The surface covered by the binder is largely helical, combining hydrophobic and basic side chains, and takes in both ends of the target chain. The target is the sporulation initiation factor Spo0A C-terminal domain-containing protein of Cuneatibacter sp. NSJ-177, and the binder is a nanobody (VHH). All structures and effects on binding described here are computed with a model rather than measured.

Target sequence: MYTKLVKSVILRIAGRPTAIGYRQLTKAVTLVYQSGGTDRNLTTVIYPQIAEEMGSTPQTVARNIARAVEDCWEHGDRKNLEGIARRRLNEKPSPGELIYYIYQYCADMLDGRIKQ

Starting nanobody: QVQLVESGGGLVQAGGSLRLSCAASGYTLRNFFVGWYRQAPGKERELVAGILVADGSTYYADSVKGRFTISRDNAKNTVYLQMNSLKPEDTAVYYCAAGRLNRLPDVYWGQGTQVTVSS

A model of the two together, with the target as the first chain:
């Protein structure tokens, strides 16, 4: 359920949702959720785990996710992006920030913490 | 505006069954996640079952797997929770909530319905 909810949310913010970086972004958010929501180091923990699972390198994973973040910002629905962040965004979020926004929004929705 | 109306709660003996309904008005639930939550006195609210209405994907808490079934009726714009083999520990106020996926951050809550399971 959590992973499918994350995918549904990503579809609402993505410009070009078929890019590999969105699949890897989904995995990154899911790994954060599985760890109980603690902020984990992207370069030493999260990206290496994705790279191992998908037969890639941490550097390639980082690049693909960074491209997905840029696509959300440049070509996606900015209103939805600000909706999941629950704040106005004056500049493109970092990969870590976007991962956290998606994680927290989806977790709060499932836990019943999002008010009308 | 989406309004959610819950029904089907009540008093039942252990081992019995109830079916809860969450009827939506004002908008179709197609682009929503719908969850059934419960809150017993002195406890935090917990997700019991959920459904992504568009594709029918479901979730169940481990404590209810095999006993509860969430389903949808798109024609009636309604989500159901079939609760079988009820136990006293299922006693709680049950809420439905709907989170709109095509326009984040919209989440809507029902008023809640009491389920009481007596031994």
């Amino acid at each position: 359920m959590y992973t499918k909810l994350v995918k549904s949310v990503i579809l609402r913010i993505a410009g070009r949702p078929t890019a590999i970086g969105y699949r890897q972004l989904t995995k990154a958010v899911t790994l954060v959720y599985q760890s109980g929501g603690t902020d984990r180091n992207l370069t030493t923990v999260i990206y290496p785990q994705i790279a191992e699972e998908m037969g890639s390198t941490p550097q390639t994973v980082a690049r693909n996710i960074a491209r997905a973040v840029e696509d959300c910002w440049e070509h996606g629905d900015r209103k939805n992006l600000e909706g999941i962040a629950r704040r106005r965004l004056n500049e493109k979020p970092s990969p870590g920030e976007l991962i956290y926004y998606i994680y927290q929004y989806c977790a709060d929705m499932l836990d019943g913490r999002i008010k009308q | 505006q989406v309004q959610l109306v819950e029904s089907g709660g009540g008093l039942v003996q252990a081992g019995g069954s109830l079916r809860l309904s969450c009827a939506a008005s004002g908008y179709t639930l197609r682009n929503f996640f719908v969850g059934w939550y419960r809150q017993a006195p002195g406890k935090e609210r917990e997700l019991v079952a959920g459904i992504l209405v568009a594709d029918g994907s479901t979730y169940y808490a481990d404590s209810v797997k095999g006993r509860f079934t969430i389903s949808r009726d798109n024609a009636k714009n309604t989500v159901y929770l079939q609760m079988n083999s009820l136990k006293p520990e299922d006693t709680a106020v049950y809420y439905c909530a709907a989170g709109r996926l095509n326009r984040l951050p919209d989440v809507y809550w029902g008023q809640g319905t009491q389920v009481t399971v007596s031994s």

Residues are numbered sequentially along each chain, without an antibody numbering scheme. At the outset, CDR1 and CDR2 meet the target's N-terminal region, the framework lies against its C-terminal residues, and CDR3 reaches from target Arg12 to Gln116. Each step alters the current lead, initially this starting nanobody.

In step 1, N31Q/F33Y in CDR1 is expected to reduce affinity. Binder Asn31 hydrogen-bonds to target Arg12, and Phe33 rests on target Met1, Met109 and Leu110. A longer amide may misplace the bond, or a hydroxyl may suit the hydrophobic patch poorly, but the variant cannot be positioned reliably and the two effects are inseparable.

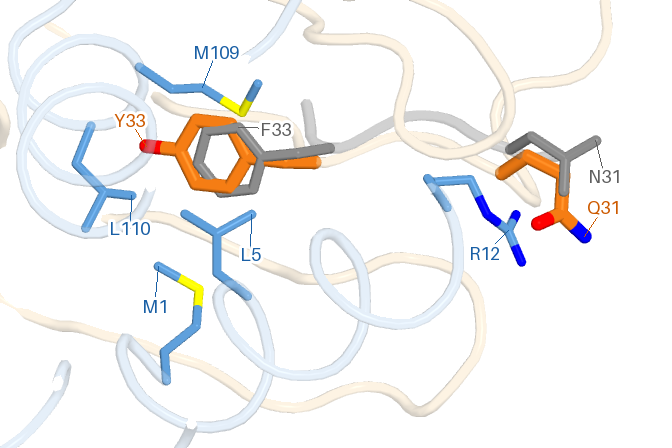
N31Q/F33Y near target Met1, Arg12, Met109 and Leu110, with old side chains gray, new ones orange and target residues blue. The close-ups each come from a single predicted structure, whose polar contacts are dashed; the discussion ignores those that don't recur across predictions.

Step 2 introduces S57A/L104Y, giving a poorer predicted binder with an uncertain placement. Alanine lacks the hydroxyl through which CDR2 Ser57 bonds to target Lys4, while tyrosine may be too bulky where CDR3 Leu104 meets target Ile84 and Tyr105. Either could be responsible.

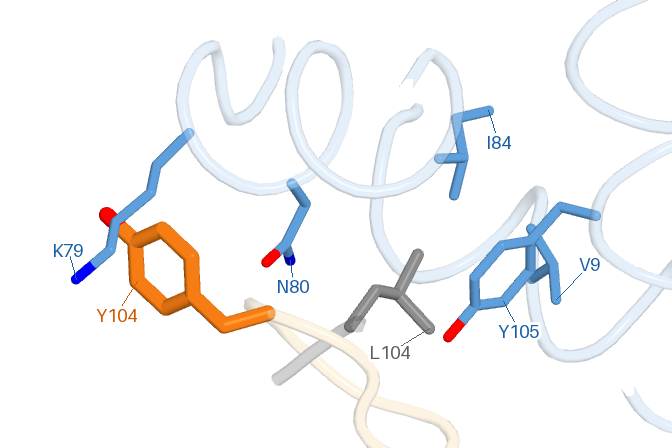
L104Y overlaid on the earlier pose, beside target Val9, Ile84 and Tyr105.

F33D/L52I, in step 3, is predicted to weaken binding greatly, and no dependable binding mode emerges. Aspartate brings a charge to the hydrophobic site of binder Phe33, which is plausibly costly. Isoleucine also moves the branch point of CDR2 Leu52, which touches target Met1, Lys4 and Leu5, so it may share the blame.

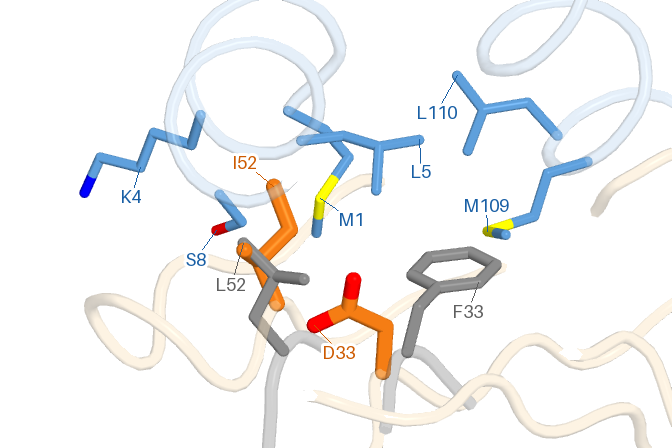
F33D/L52I overlaid on the earlier pose, among target Met1, Lys4, Leu5, Met109 and Leu110.

With Y108Q alone, the step 4 variant is expected to be a weaker binder. CDR3 Tyr108 lies against target Gln116, and a flexible amide probably cannot replace the broad face of its ring. The model leaves the variant's own contacts unresolved.

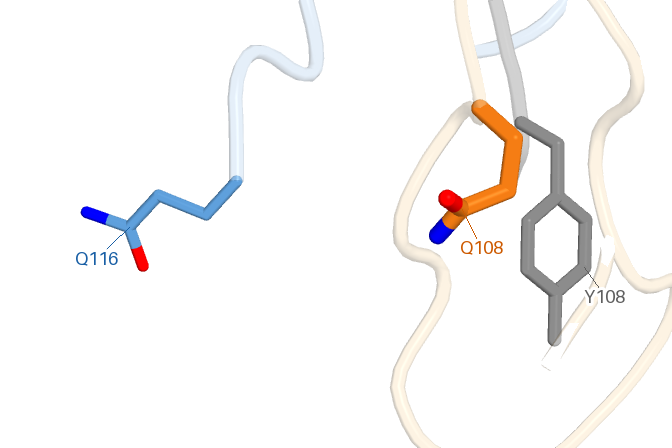
Y108Q beside target Gln116.

Step 5 combines Y59F/Y108H and is expected to reduce affinity. CDR2 Tyr59, which contacts target Met1, loses its hydroxyl, and a smaller, more polar ring replaces the one against target Gln116. The result is consistent with a preference for binder Tyr108, although the substitutions are confounded and the complex is poorly defined.

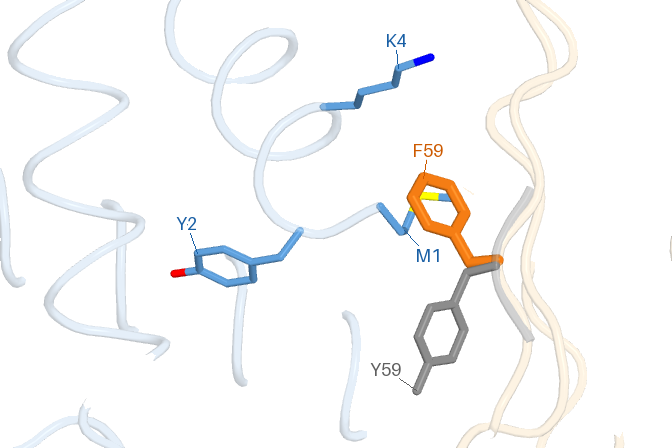
Y59F overlaid on the earlier pose, near target Met1, Tyr2 and Lys4.

In step 6, the CDR3 substitution P105G is expected to enhance affinity greatly. The proline only grazes target Gly83, Tyr105 and Lys115, whereas glycine forms a backbone hydrogen bond to target Tyr105. Binder Arg103 gains a salt bridge to target Asp77 and a hydrogen bond to Asn80, and binder Leu104 reaches target Val9, although binder Asn102 leaves target Arg12. Removing the proline ring frees a backbone NH and probably lets the loop settle against the helices. This variant becomes the current lead.

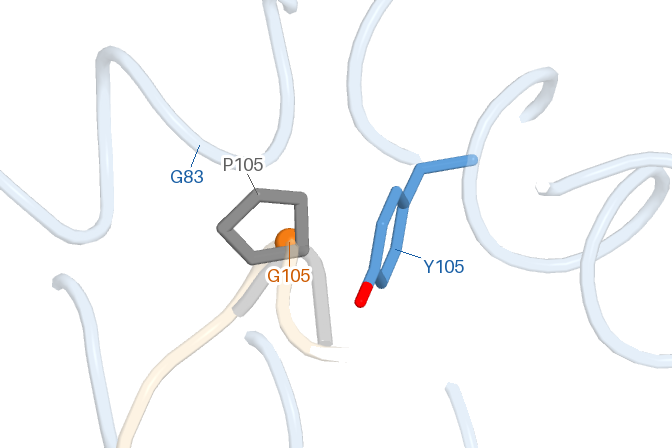
P105G beside target Gly83 and Tyr105.

L52W/Y108H makes step 7 a much poorer predicted binder, with a shifted pose. Tryptophan exchanges the leucine's contacts with target Met1 and Lys4 for a hydrogen bond to Ser8 and packing against Arg12, while the histidine lets go of target Gln116. Despite new contacts, including a salt bridge from binder Asp55 to target Arg12, binder Phe33 loses target Met1 and Leu110, and binder Ser57 loses its bond to target Lys4. The large indole may be displacing the nanobody, but it is not tested alone.

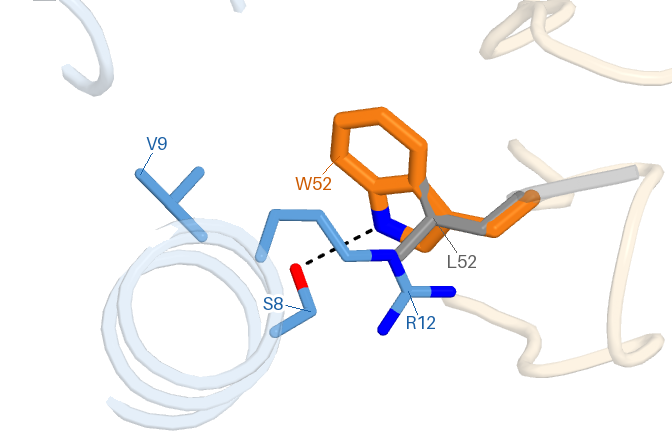
L52W near target Ser8, Val9 and Arg12, with the old binder overlaid on the new pose.

Step 8, G50R, is predicted to weaken binding sharply. CDR2 Gly50 makes only glancing contact with target Met1. No trustworthy arrangement is found for the variant, but a long, charged side chain probably has no room beside this hydrophobic patch.

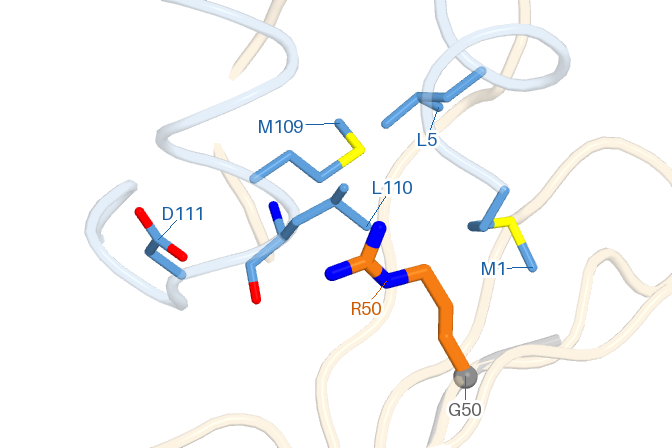
G50R overlaid on the earlier pose, near target Met1, Leu5, Met109, Leu110 and Asp111.

The G99F variant of step 9 is expected to be a stronger binder. Where CDR3 Gly99 merely brushes target Met109, phenylalanine packs against both Met109 and Ile114, apparently filling vacant hydrophobic space. Binder Phe33 also gains target Leu5 and binder Val107 gains target Lys115, while binder Leu101 loses its packing against target Leu5 and Met109. The current lead now carries G99F/P105G.

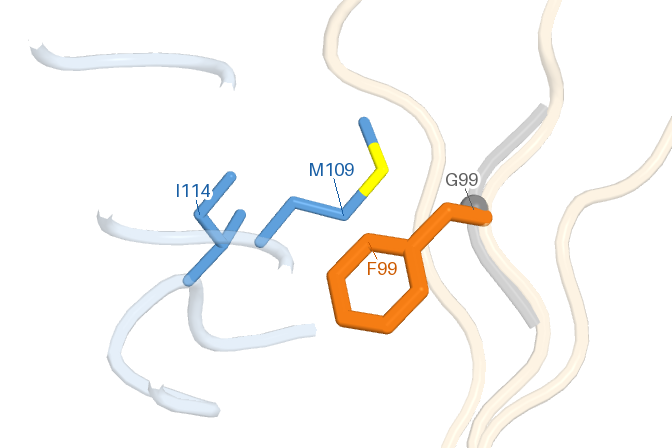
G99F beside target Met109 and Ile114.

In step 10, L101Y is expected to reduce affinity substantially. CDR3 Leu101 lies in light contact with target Ser8, Arg12 and Met109. Sparse contact need not mean room for an aromatic ring, and crowding is a possible cause, though the variant's orientation is too uncertain to confirm it.

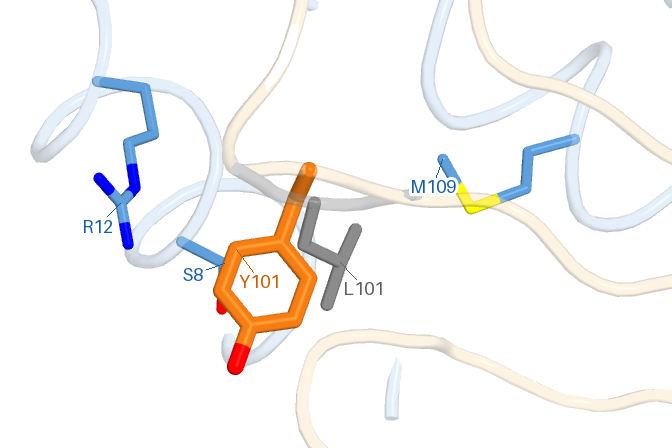
L101Y overlaid on the earlier pose, near target Ser8, Arg12 and Met109.

Step 11 makes L104E, a far poorer predicted binder for which the model settles on no clear complex. Binder Leu104 now nestles among target Val9, Arg12, Asn80, Ile84 and Tyr105, with a backbone hydrogen bond to Asn80. Burying a carboxylate there is probably costly even with an arginine nearby. Together with step 2, this suggests that the site prefers a medium-sized aliphatic side chain.

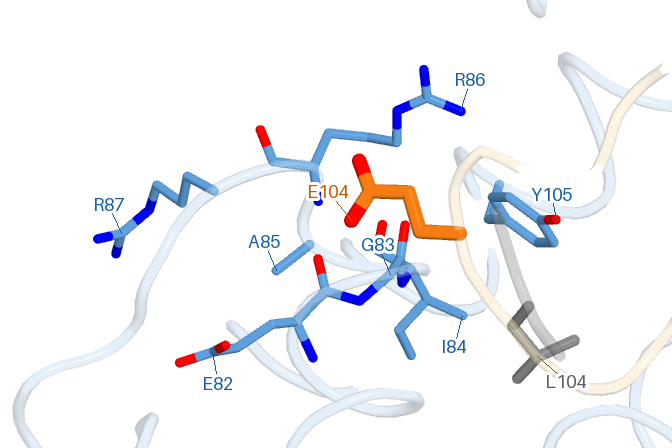
L104E overlaid on the earlier pose, near target Gly83, Ile84, Arg87 and Tyr105.

R103H, in step 12, is predicted to weaken binding. The shorter, mostly neutral histidine gives up the CDR3 arginine's salt bridge to target Asp77 and hydrogen bond to Asn80, only skimming the latter. Binder Phe33 also loses target Leu110, and binder Leu52 loses target Met1, so the cost may extend beyond the loop.

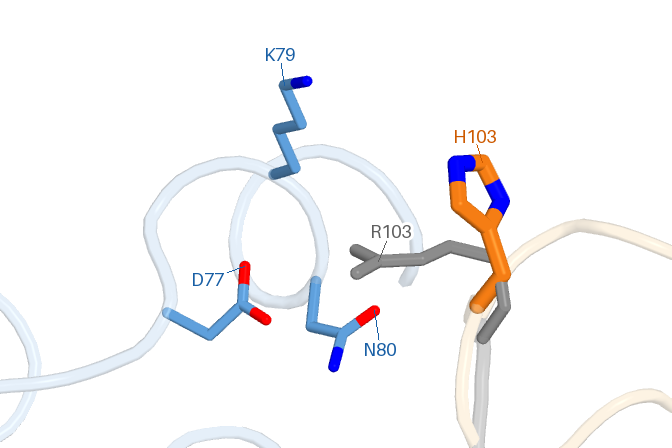
R103H near target Asp77, Lys79 and Asn80.

In step 13, R100D/V107A in CDR3 is expected to enhance affinity. Binder Arg100 has no persistent partner and the aspartate only approaches target Tyr105, while alanine keeps the valine's contact with target Ile114 but not Lys115. Binder Leu101 regains target Met109, and the backbone of binder Asn102 bonds to target Asn80. Binder Arg103 loses its bonds to target Asp77 and Asn80, so these appear dispensable here. Less positive charge near a basic surface may help, as may a reseated loop, but neither substitution can be credited alone. Both enter the current lead.

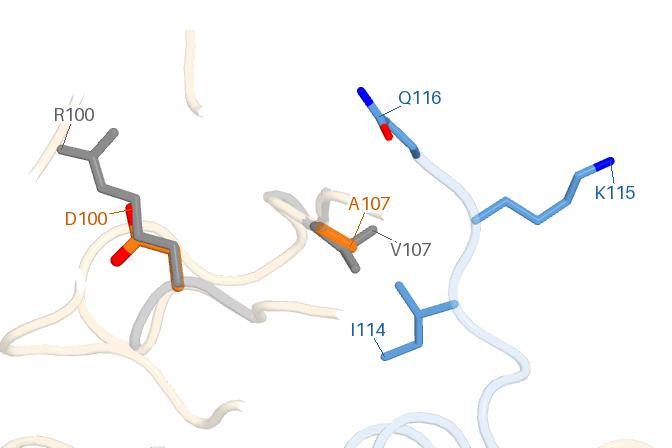
R100D/V107A, with target Ile114, Lys115 and Gln116.

Step 14, N102P, is expected to give a much weaker binder. Proline keeps the backbone bond to target Asn80 and adds packing against Arg12, yet binder Phe33 loses target Leu5 and binder Leu101 loses target Met109. The local contacts do not explain so large a change; a constrained CDR3 backbone might.

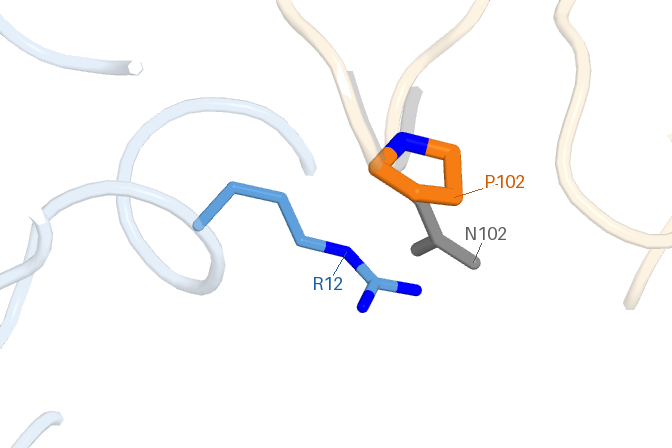
N102P beside target Arg12.

L52W/A107T, in step 15, is predicted to weaken binding considerably. Tryptophan retains target Met1 and Lys4, adds Leu5 and bonds to Ser8, while threonine still touches target Ile114. The salt bridge from binder Arg103 to target Asp77 returns, but binder Phe33, Ser57 and Leu101 lose, respectively, packing on target Leu110, the bond to Lys4 and packing on Met109. The parallel with step 7 suggests that tryptophan gains contacts at its neighbors' expense, although threonine may contribute.

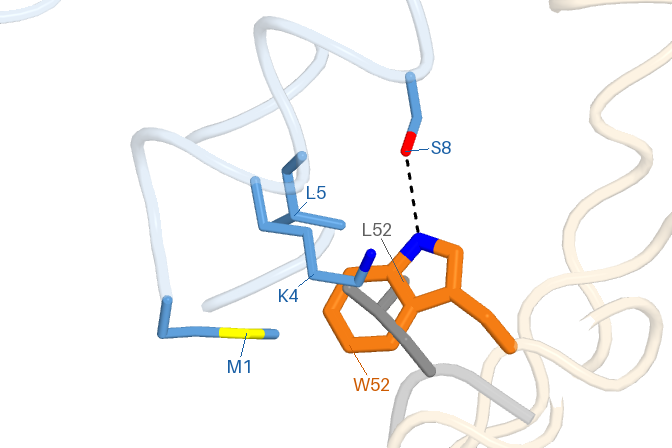
L52W among target Met1, Lys4, Leu5 and Ser8.

In step 16, S57F/N102L is expected to leave affinity essentially unchanged, and the current lead is retained. Phenylalanine trades the serine's hydrogen bond to target Lys4 for packing across Met1 and Lys4. Leucine keeps the backbone bond to target Asn80 and touches Arg12. Both positions may be tolerant, or the effects may cancel. Since proline makes the same contacts as this leucine, its penalty more likely reflects backbone geometry.

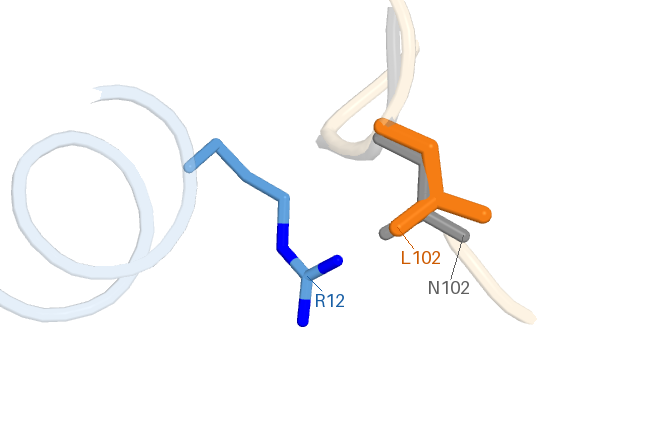
N102L beside target Arg12.

The best design overall is that of step 13, carrying G99F/R100D/P105G/V107A, all in CDR3. It is a far better predicted binder than the starting nanobody, and its interface is modelled with confidence.

Final nanobody: QVQLVESGGGLVQAGGSLRLSCAASGYTLRNFFVGWYRQAPGKERELVAGILVADGSTYYADSVKGRFTISRDNAKNTVYLQMNSLKPEDTAVYYCAAFDLNRLGDAYWGQGTQVTVSS

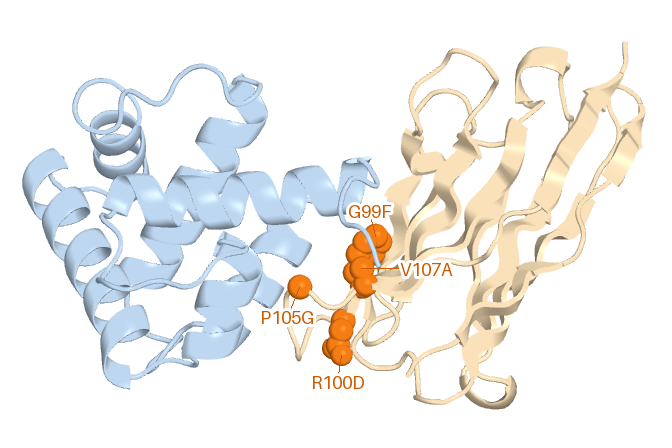
The final complex, with the target pale blue, the binder pale orange and side chains that differ from the start as orange spheres.

The predictions favor a binder that covers the target's hydrophobic patches with closely fitting side chains: Phe33 on target Met1, Leu5, Met109 and Leu110, Phe99 on target Met109 and Ile114, and Leu104 among target Val9, Ile84 and Tyr105. They also favor a CDR3 backbone free to bond to target Asn80 and Tyr105, with glycine at binder position 105, the Asp100/Ala107 pair, and tyrosine at 108 against target Gln116. Around this core, binder Asp55 and Ser57 engage target Lys4, and framework Tyr37, Leu47 and Trp109 hold the target's C-terminal stretch. Arginine is preferred to histidine at binder position 103, although it ends up near the like charge of target Lys79.

The predictions disfavor charge at binder positions 50 and 104, tyrosine at 101, and proline at 102 or 105. On the evidence of paired substitutions only, they also disfavor aspartate at 33 and tryptophan at 52. Added bulk appears useful where it fills vacant hydrophobic space and leaves the surrounding interface largely in place.